Client: The target is a PE-PGRS family protein from Nocardiaceae: METRKPESSTDLEAAIKVVSQAEPEPIREHWAEIGGVRYPPKQAYQLISNLPRSSFTSHTALARLRGIGFTTSVYQTRIGEKQTETDANPGAPRGDYTHLSASFSTLLEFLTTNELTEHLSAAESAFAGSGTTGCADTVERFHFSEDLLDAALAVRQHVGRLNDVIHATVIARCLPLILEPGETVTVRPSLGAGNDPSRPFDVETDRRIAEFKVSQWKGADTMRKRGVFADLVHLALDPTERRAQMFVVGSLPKKFLVASQATAEWALGRSSPHTRRRFEEKFGPAAQFTIAEFTSGPAAHIEIIDIATLVPSLGLADELL

The starting design is a 63-residue minibinder: MEYDWYKGQTHLAYLEIEKDGIDYDVNFYENKYGELLIVAADKDDEENVHDFDTIEEFEEWLK

This is the structural model for those sequences.
């Protein structure tokens, strides 16, 4: 079952009509040619798709515009291999894999060669007092290359996918370990880390609901704190009598939820208005709860379980921070 | 916001600063829509948190 927008000649004609009504914004590096006029890819694709520009990259926009049938600029390799536009993409995923693997290696080498903080501090000292030539020399000496920037941007585009793979794999490995005899999974598990209203929880069975927070905590990460509390709230909002569980990595998430004197209002500050309204309708004003009070009161029935006991690969490395 | 900002986010960077005698942990995030969020959190007071949607807002706060 697959629903997707048509990518026919009709799509091409419709896209030209929509995009051509707008004046092209300034082009910096990449472009798509639409109706004989060059546009920035994110502008053109936003107009065609009605998606927010923040929901996709120029790389994605270029790929989609090419799929519709437009001529676009392409990313260049800088390693000197014979991968011109005429030789690129011999029709195999190997080309895409090789590029992404090289990008990952470039970024990883930069991040592991020296301590990043010390490297940046030294570069700051070298920039201080410099003019154009001195700054250019510092860029080269400290390896702030275009290849590094392109690699970091390419890897950043896919970091969400890595989190989805980790999330899905943890859930899949946990299911046979946590299900009781006779218990069955009743709803397609939500293996990705997305907002799917038809699946409000990661796992639902005939006996339980469960959320999985598999991100490794750094002790200073306020958004991890907000996210874990919001999931506790979502579990507490469930009106059924099913067992409610939250699986976390390490001891820090439970310590936070049990002990924090911050308000639920603070913790829900980046949750949707819908979540905040549901909270207030069921529990009253969020400002009147500390996180600890909510955990020990309305959420007292929710079990908070360290998944490292089930999936040792998730270890406790980040708890030492 | 009409969505949960924290879902699908990527942690971009971390730094520590001192401002007006208060030590802050500063974290930079990008969500799955490419939106930037900068959060400066007081190390000793979880409720003393400052959110910035742009680098310009953060830089103004640093002044």
């Amino acid at each position: 079952m697959e629903t997707r927008k048509p990518e026919s000649s009709t799509d091409l004609e419709a896209a030209i009509k929509v995009v051509s009504q707008a004046e092209p914004e300034p082009i910096r590096e990449h472009w798509a040619e639409i109706g004989g006029v060059r546009y920035p890819p994110k502008q053109a694709y936003q107009l065609i798709s009605n998606l927010p520009r923040s929901s996709f990259t120029s790389h994605t926009a270029l790929a989609r515009l090419r799929g519709i049938g437009f001529t676009t600029s392409v990313y260049q390799t800088r390693i000197g291999e014979k991968q011109t536009e005429t030789d690129a993409n011999p029709g195999a995923p190997r080309g895409d894999y090789t590029h992404l693997s090289a990008s990952f290696s470039t970024l990883l080498e930069f991040l592991t060669t020296n301590e990043l903080t010390e490297h940046l501090s030294a570069a700051e000292s070298a920039f201080a007092g410099s003019g154009t030539t001195g700054c250019a020399d510092t860029v080269e000496r400290f390896h702030f290359s275009e290849d590094l920037l392109d690699a970091a941007l390419a890897v950043r585009q896919h970091v969400g996918r890595l989190n989805d793979v980790i999330h899905a794999t943890v859930i899949a490995r946990c299911l046979p370990l946590i299900l009781e005899p006779g218990e069955t999974v009743t709803v397609r598990p939500s293996l990705g880390a997305g907002n799917d209203p038809s699946r409000p929880f990661d796992v639902e069975t005939d006996r339980r609901i469960a959320e999985f927070k598999v991100s490794q905590w750094k002790g200073a990460d306020t958004m991890r704190k907000r996210g874990v509390f919001a999931d506790l709230v979502h579990l507490a909002l469930d009106p059924t009598e099913r067992r409610a569980q939250m699986f976390v990595v390490g001891s820090l998430p439970k310590k936070f939820l049990v002990a924090s004197q911050a308000t639920a209002e603070w913790a829900l500050g980046r949750s949707s208005p819908h979540t905040r309204r549901r909270f207030e309708e069921k529990f009253g004003p969020a400002a009147q709860f500390t996180i600890a009070e909510f955990t020990s009161g309305p959420a007292a029935h929710i079990e908070i379980i360290d998944i490292a006991t089930l999936v040792p690969s998730l270890g406790l490395a980040d708890e030492l921070l | 916001m009409e969505y949960d900002w924290y879902k699908g986010q990527t942690h971009l960077a971390y730094l520590e600063i001192e401002k007006d005698g208060i030590d802050y942990d500063v974290n930079f995030y990008e969500n799955k829509y490419g939106e930037l969020l900068i959060v400066a959190a007081d190390k000793d007071d979880e409720e003393n948190v400052h959110d910035f949607d742009t680098i310009e807002e953060f830089e103004e706060w640093l002044k």

Which site are we discussing?

Consultant: It centres on target residues K218 to A230 and S260 to T275, helices and loops mixing nonpolar and basic side chains. All structures and binding effects here are computed predictions, not measurements. Residues numbered up to 63 are the binder's unless I say otherwise; higher numbers are the target's. Each step is compared with the reference, the best design so far.

Client: What does K32L/Y33F do?

Consultant: Neither loop residue has assignable contacts, because the starting design has no reliable placement on the target. The pair is predicted to be neutral. With this more hydrophobic loop, the placement remains uncertain.

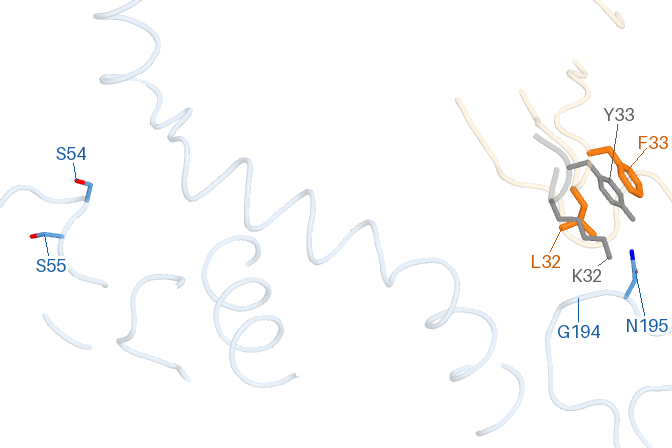
K32L/Y33F near target S54, S55, G194 and N195, with old side chains gray, new ones orange and target residues blue. Only one of the repeated predictions is pictured each time, with dashes for its possible hydrogen bonds; the text follows the consensus of the predictions, so the two can differ.

Client: And Y6F/E46A/D53E?

Consultant: These loop residues also lack known partners. The variant ranks about the same and still has no dependable pose, so the starting design remains the reference.

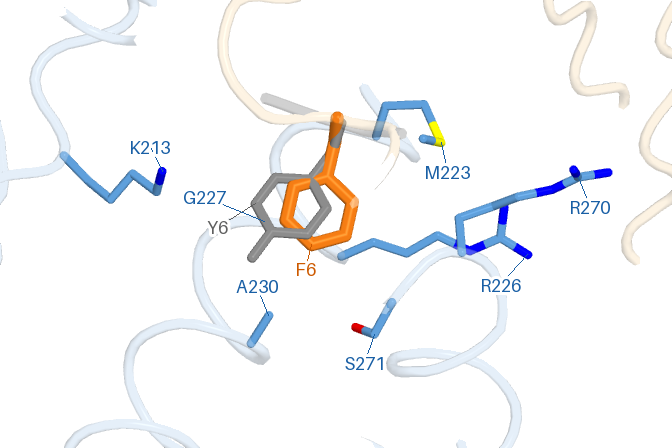
Y6F with target M223, R226, G227, A230 and R270.

Client: What about Y33L alone?

Consultant: Y33 has no defined contacts, and replacing its ring with leucine is predicted to be neutral. No clear interface emerges to interpret.

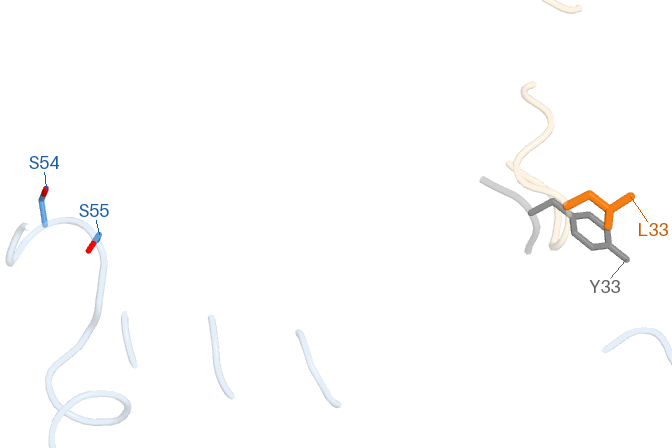
Y33L near target S54 and S55.

Client: How does Y6F/L37P fare?

Consultant: Y6 sits in a loop and L37 in the third strand, neither with an established partner. This is a large predicted gain and becomes the reference. The binder now has a defined pose, with F6 nestled against M223, R226, G227, A230, R270 and S271, while P37 only grazes M223. A ring without tyrosine's hydroxyl may suit that enclosed spot, but this step cannot separate the mutations.

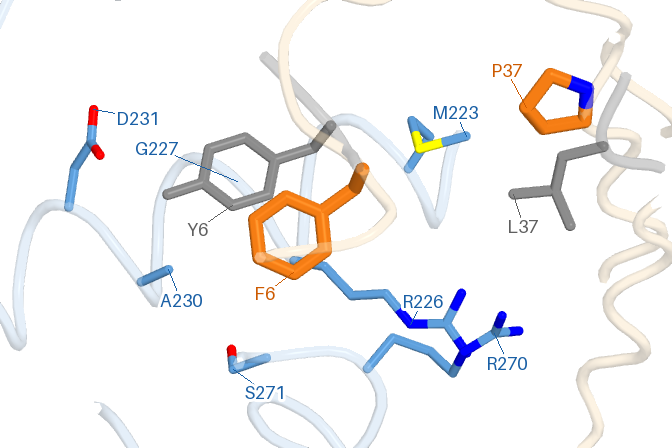
Y6F/L37P with target M223, R226, A230, R270 and S271.

Client: What happens with E2K/K7V/K32I?

Consultant: All three are loop residues with faint contacts: E2 with S272, K7 with N195 and D231, and K32 with N195. The variant ranks far worse. Its pose becomes unreliable, which such marginal contacts do not explain.

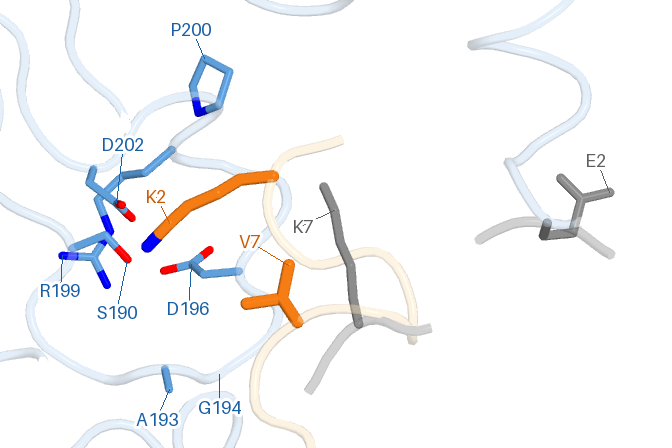
E2K/K7V laid onto the earlier design's pose, near target A193, G194, D196 and R199.

Client: And Y33R/D51T?

Consultant: Y33 has no consistent partner, while D51, in the fourth strand, forms salt bridges with R226 and R270. The result is a predicted loss. R33 finds no steady partner either, and T51 merely brushes R270. Removing the negative charge probably costs more than a new hydrogen bond from E47 to T263 returns.

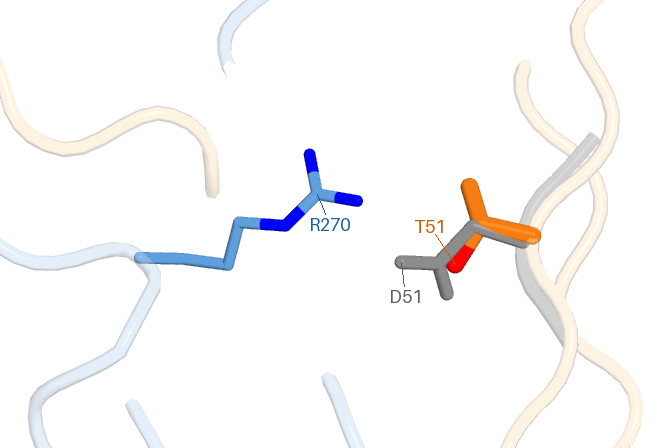
D51T beside target R270, with the old binder laid onto the new pose.

Client: What does D53E do by itself?

Consultant: D53 forms a salt bridge from its loop to R270. The mutation ranks better and is carried forward. E53 keeps the bridge as the pose shifts: E2 meets P273, and Q9 and E47 make backbone hydrogen bonds to R224 and W266 respectively, though D4 leaves S271. The longer acid may let the binder settle differently without releasing R270.

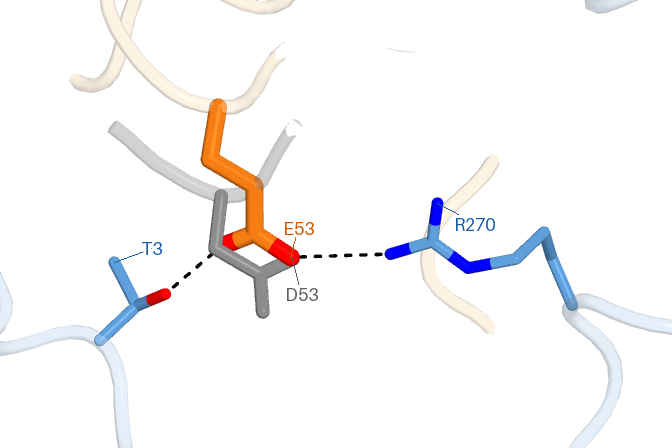
D53E with target T3 and R270.

Client: What about P37L, restoring the original residue?

Consultant: P37 makes only glancing contact with M223. The reversal is predicted to be beneficial, making the reference the start plus Y6F/D53E. L37 rests against M223 and R270, and leucine probably suits both this surface and the strand better than proline. In the adjusted pose, H11 meets R224, Y29 meets D221, and Q9 trades its R224 hydrogen bond for one to the M223 backbone. Since proline proves dispensable, Y6F looks the likelier source of the earlier gain.

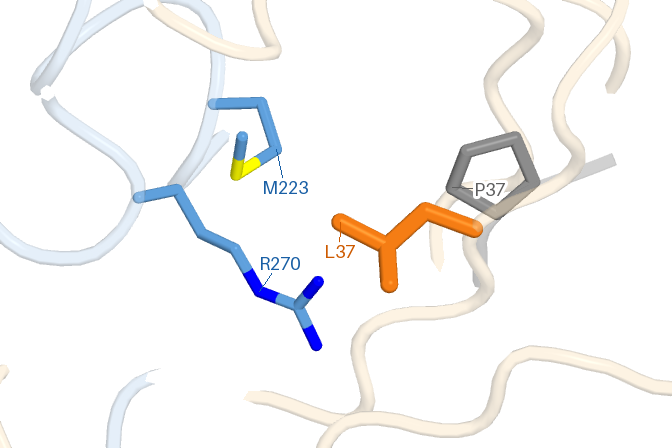
P37L with target M223 and R270, the old binder overlaid on the new pose.

Client: How does E2H/A41V/D51E compare?

Consultant: E2 skims S272 and P273, A41 in the third strand skims A220 and T222, and D51 pairs with R270. This is a large predicted loss. Locally things look plausible: H2 contacts P273, V41 contacts A220, and E51 bridges R226 and R270. However, the binder moves, pulling V39 off M223 and E46 off K225 and F256, which may outweigh those additions.

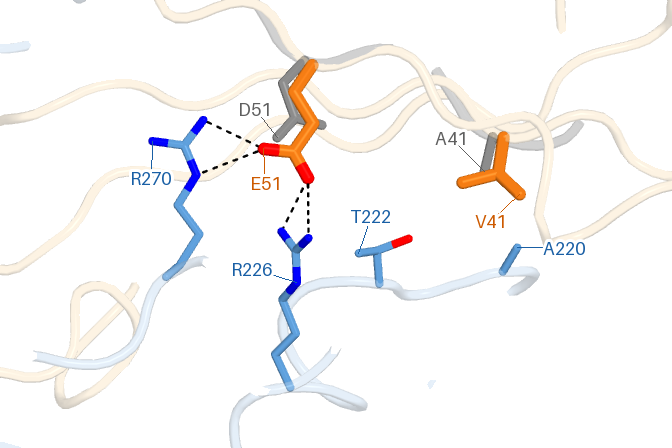
A41V/D51E with target A220, T222, R226 and R270, the old binder overlaid on the new pose.

Client: And H11Q/Y14P?

Consultant: Both lie in the first strand, H11 against K218 and R224, Y14 against K218 and G219. The variant ranks far worse and can no longer be placed with confidence. Proline removes both an aromatic ring and a backbone hydrogen-bond donor, so it may disrupt the strand, though H11Q could contribute.

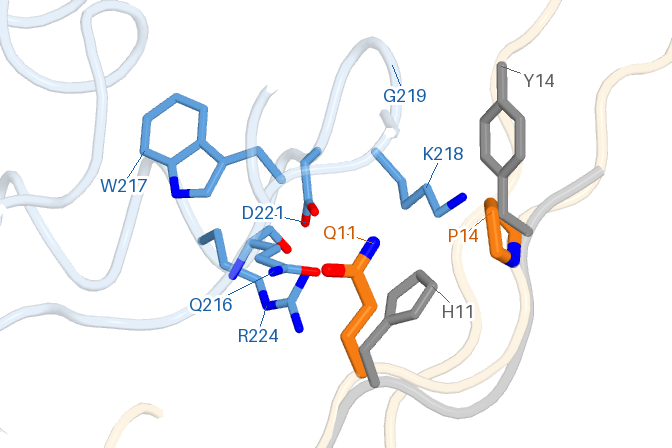
H11Q/Y14P laid onto the earlier design's pose, near target K218, G219 and R224.

Client: What does Q9L do?

Consultant: Loop residue Q9 lies against M223 and hydrogen-bonds to its backbone. The mutation is predicted to be deleterious. L9 still touches M223 and makes a backbone hydrogen bond to R224, but its side chain cannot replace glutamine's polar link. That link may help position the binder, since H11 and Y29 also lose contacts.

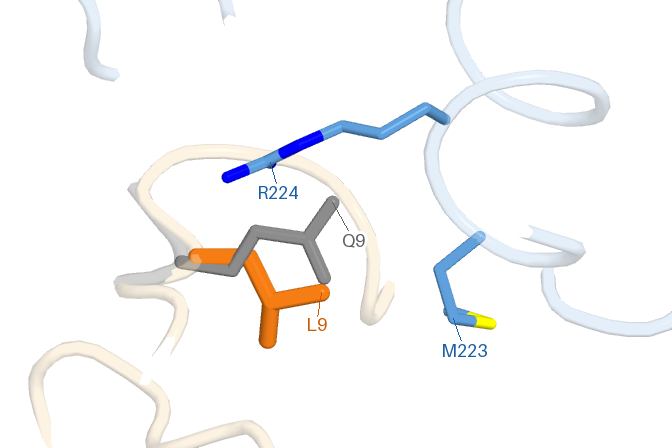
Q9L with target M223 and R224, the old binder overlaid on the new pose.

Client: What about E46I?

Consultant: From its loop, E46 contacts K225, F256, A262 and W266, with a salt bridge to K225 and a hydrogen bond to S260. Isoleucine brings a large predicted loss. It still touches K225 and W266 but makes neither polar bond, so this partly aromatic patch apparently needs more than hydrophobic bulk. The earlier Y6F/E46A/D53E variant agrees: it differs from the current reference only by E46A, yet lacks a reliable pose.

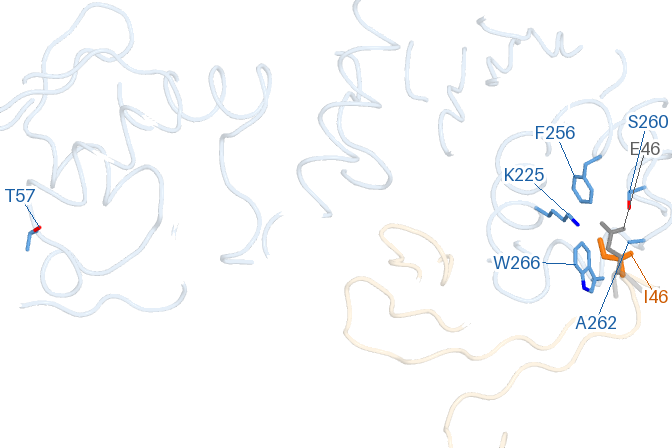
E46I with target K225, F256, S260, A262 and W266.

Client: How does K7R/G8S/L37R fare?

Consultant: K7 rests on N195, its loop neighbour G8 brushes A193 and G194, and L37 contacts M223 and R270. The combination ranks far worse. R7 gains a salt bridge to D231 but approaches positively charged K213, S8 adds little, and R37 keeps M223 while losing R270. Charge repulsion may contribute, though no single mutation can be blamed.

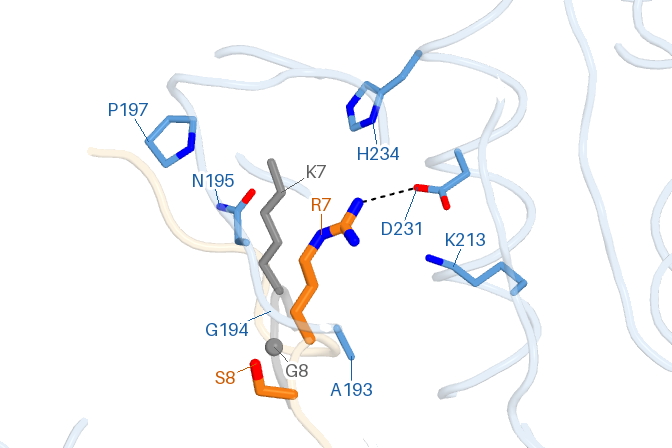
K7R/G8S with target A193, G194, N195, K213 and D231.

Client: And N27G?

Consultant: N27, in the second strand, hydrogen-bonds to the backbones of K218 and A220. Glycine is predicted to be strongly deleterious. It hardly reaches A220, and H11 and Y14 lose K218, despite some new contacts elsewhere. The amide probably fastens this target loop, and glycine may also loosen the strand.

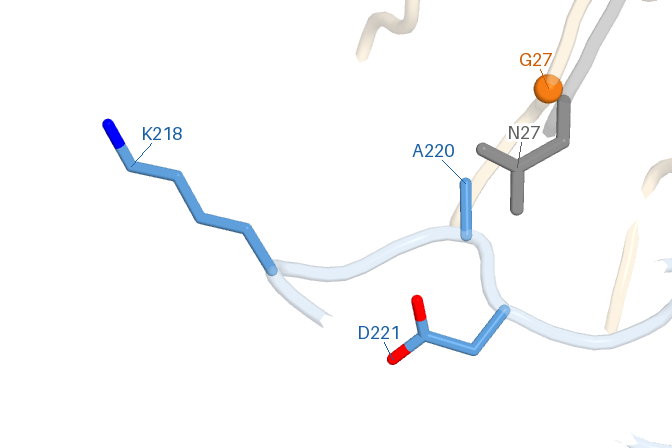
N27G with target K218, A220 and D221.

Client: What happens with E2D/K7E/H11T?

Consultant: E2 lightly touches S272 and P273, K7 lies against N195, and H11 against K218 and R224. The variant ranks better and becomes the reference. In a shifted pose, D2 contacts target R4 and hydrogen-bonds to the H274 backbone, E7 keeps N195, and T11 hydrogen-bonds to R224. The new bonds and added negative charge plausibly suit this basic surface, but the credit belongs to the group.

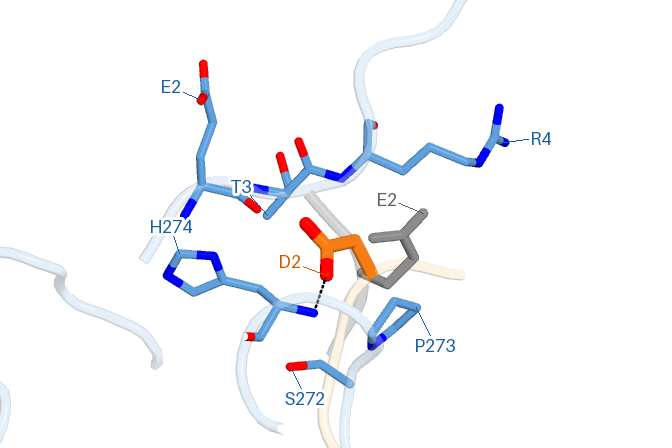
Binder mutation E2D with target R4, S272, P273 and H274, the old binder overlaid on the new pose.

Client: What about F6M/Y29E?

Consultant: F6 fills its niche between the M223 helix and the R270 loop. Y29, in the second strand, contacts D221 and M223, hydrogen-bonding to the former and to the latter's backbone. The pair gives a large predicted loss. M6 no longer reaches G227, A230 or S271, while E29 exchanges those hydrogen bonds for a salt bridge with R224. Flexible chains seem to fit less well than the rings, though their separate effects are unknown.

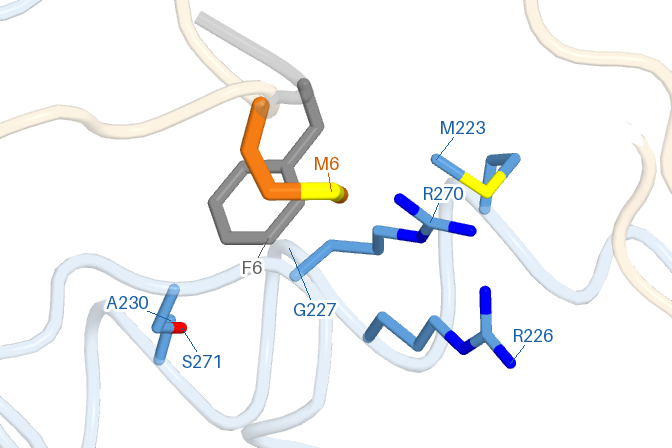
F6M with target M223, R226, G227, A230, R270 and S271.

Client: And D4S/E7M/V39I?

Consultant: Loop residue D4 touches S271 and hydrogen-bonds to the S272 backbone, E7 contacts N195, and V39 in the third strand sits against T222 and M223. This variant ranks far worse. I39 keeps its partners, but S4 and M7 make only faint contacts, and W5 loses M223 and R270, including a backbone hydrogen bond. Displacement of the binder's N-terminal loop is a likely cause, though any of these mutations could trigger it.

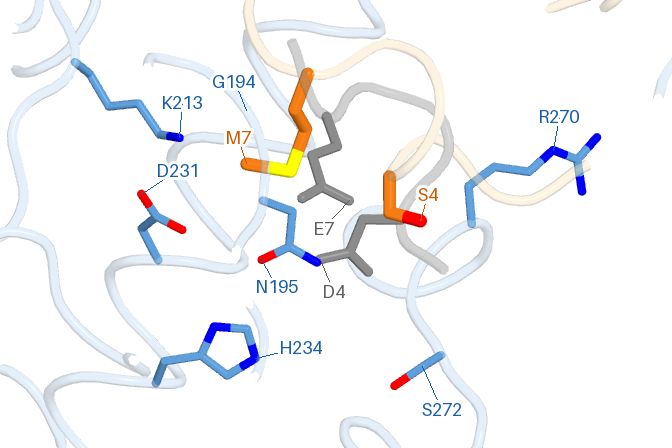
D4S/E7M with target N195, K213, D231, R270 and S272.

Client: Which design is best overall?

Consultant: The start plus E2D/Y6F/K7E/H11T/D53E, which ranks far better than the starting design and has a confidently predicted interface: MDYDWFEGQTTLAYLEIEKDGIDYDVNFYENKYGELLIVAADKDDEENVHDFETIEEFEEWLK

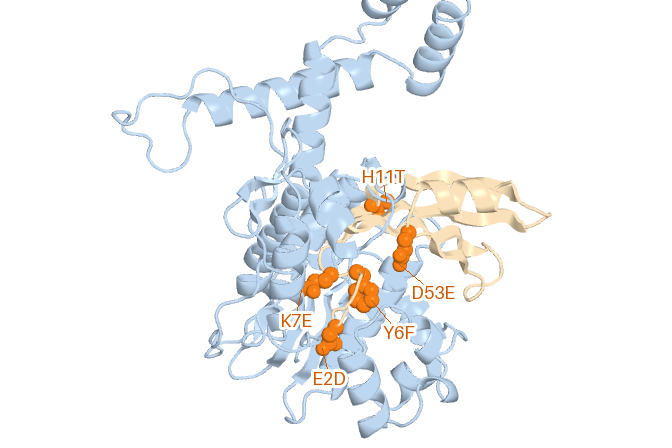
The final complex, with the target pale blue, the binder pale orange and side chains differing from the start as orange spheres.

Client: So what does this target want from a binder?

Consultant: The predictions favor close packing around target M223, supplied by the rings of W5, F6 and Y29 and the aliphatic L37 and V39. Around that centre, they favor acids facing basic residues: E46 at K225, and D51 and E53 at R270. Polar side chains appear to set the alignment, with D2, D4, Q9, D25, N27 and Y29 bonding to the target backbone, and T11 to R224.

They argue against removing the polar groups at 9, 27 and 46 and against proline in the contacting strands. Less certainly, because those mutations come in groups, they disfavor arginine at 7 or 37 and losing the rings at 6 or 29. A new salt bridge is no guarantee of a predicted gain when established contacts give way elsewhere.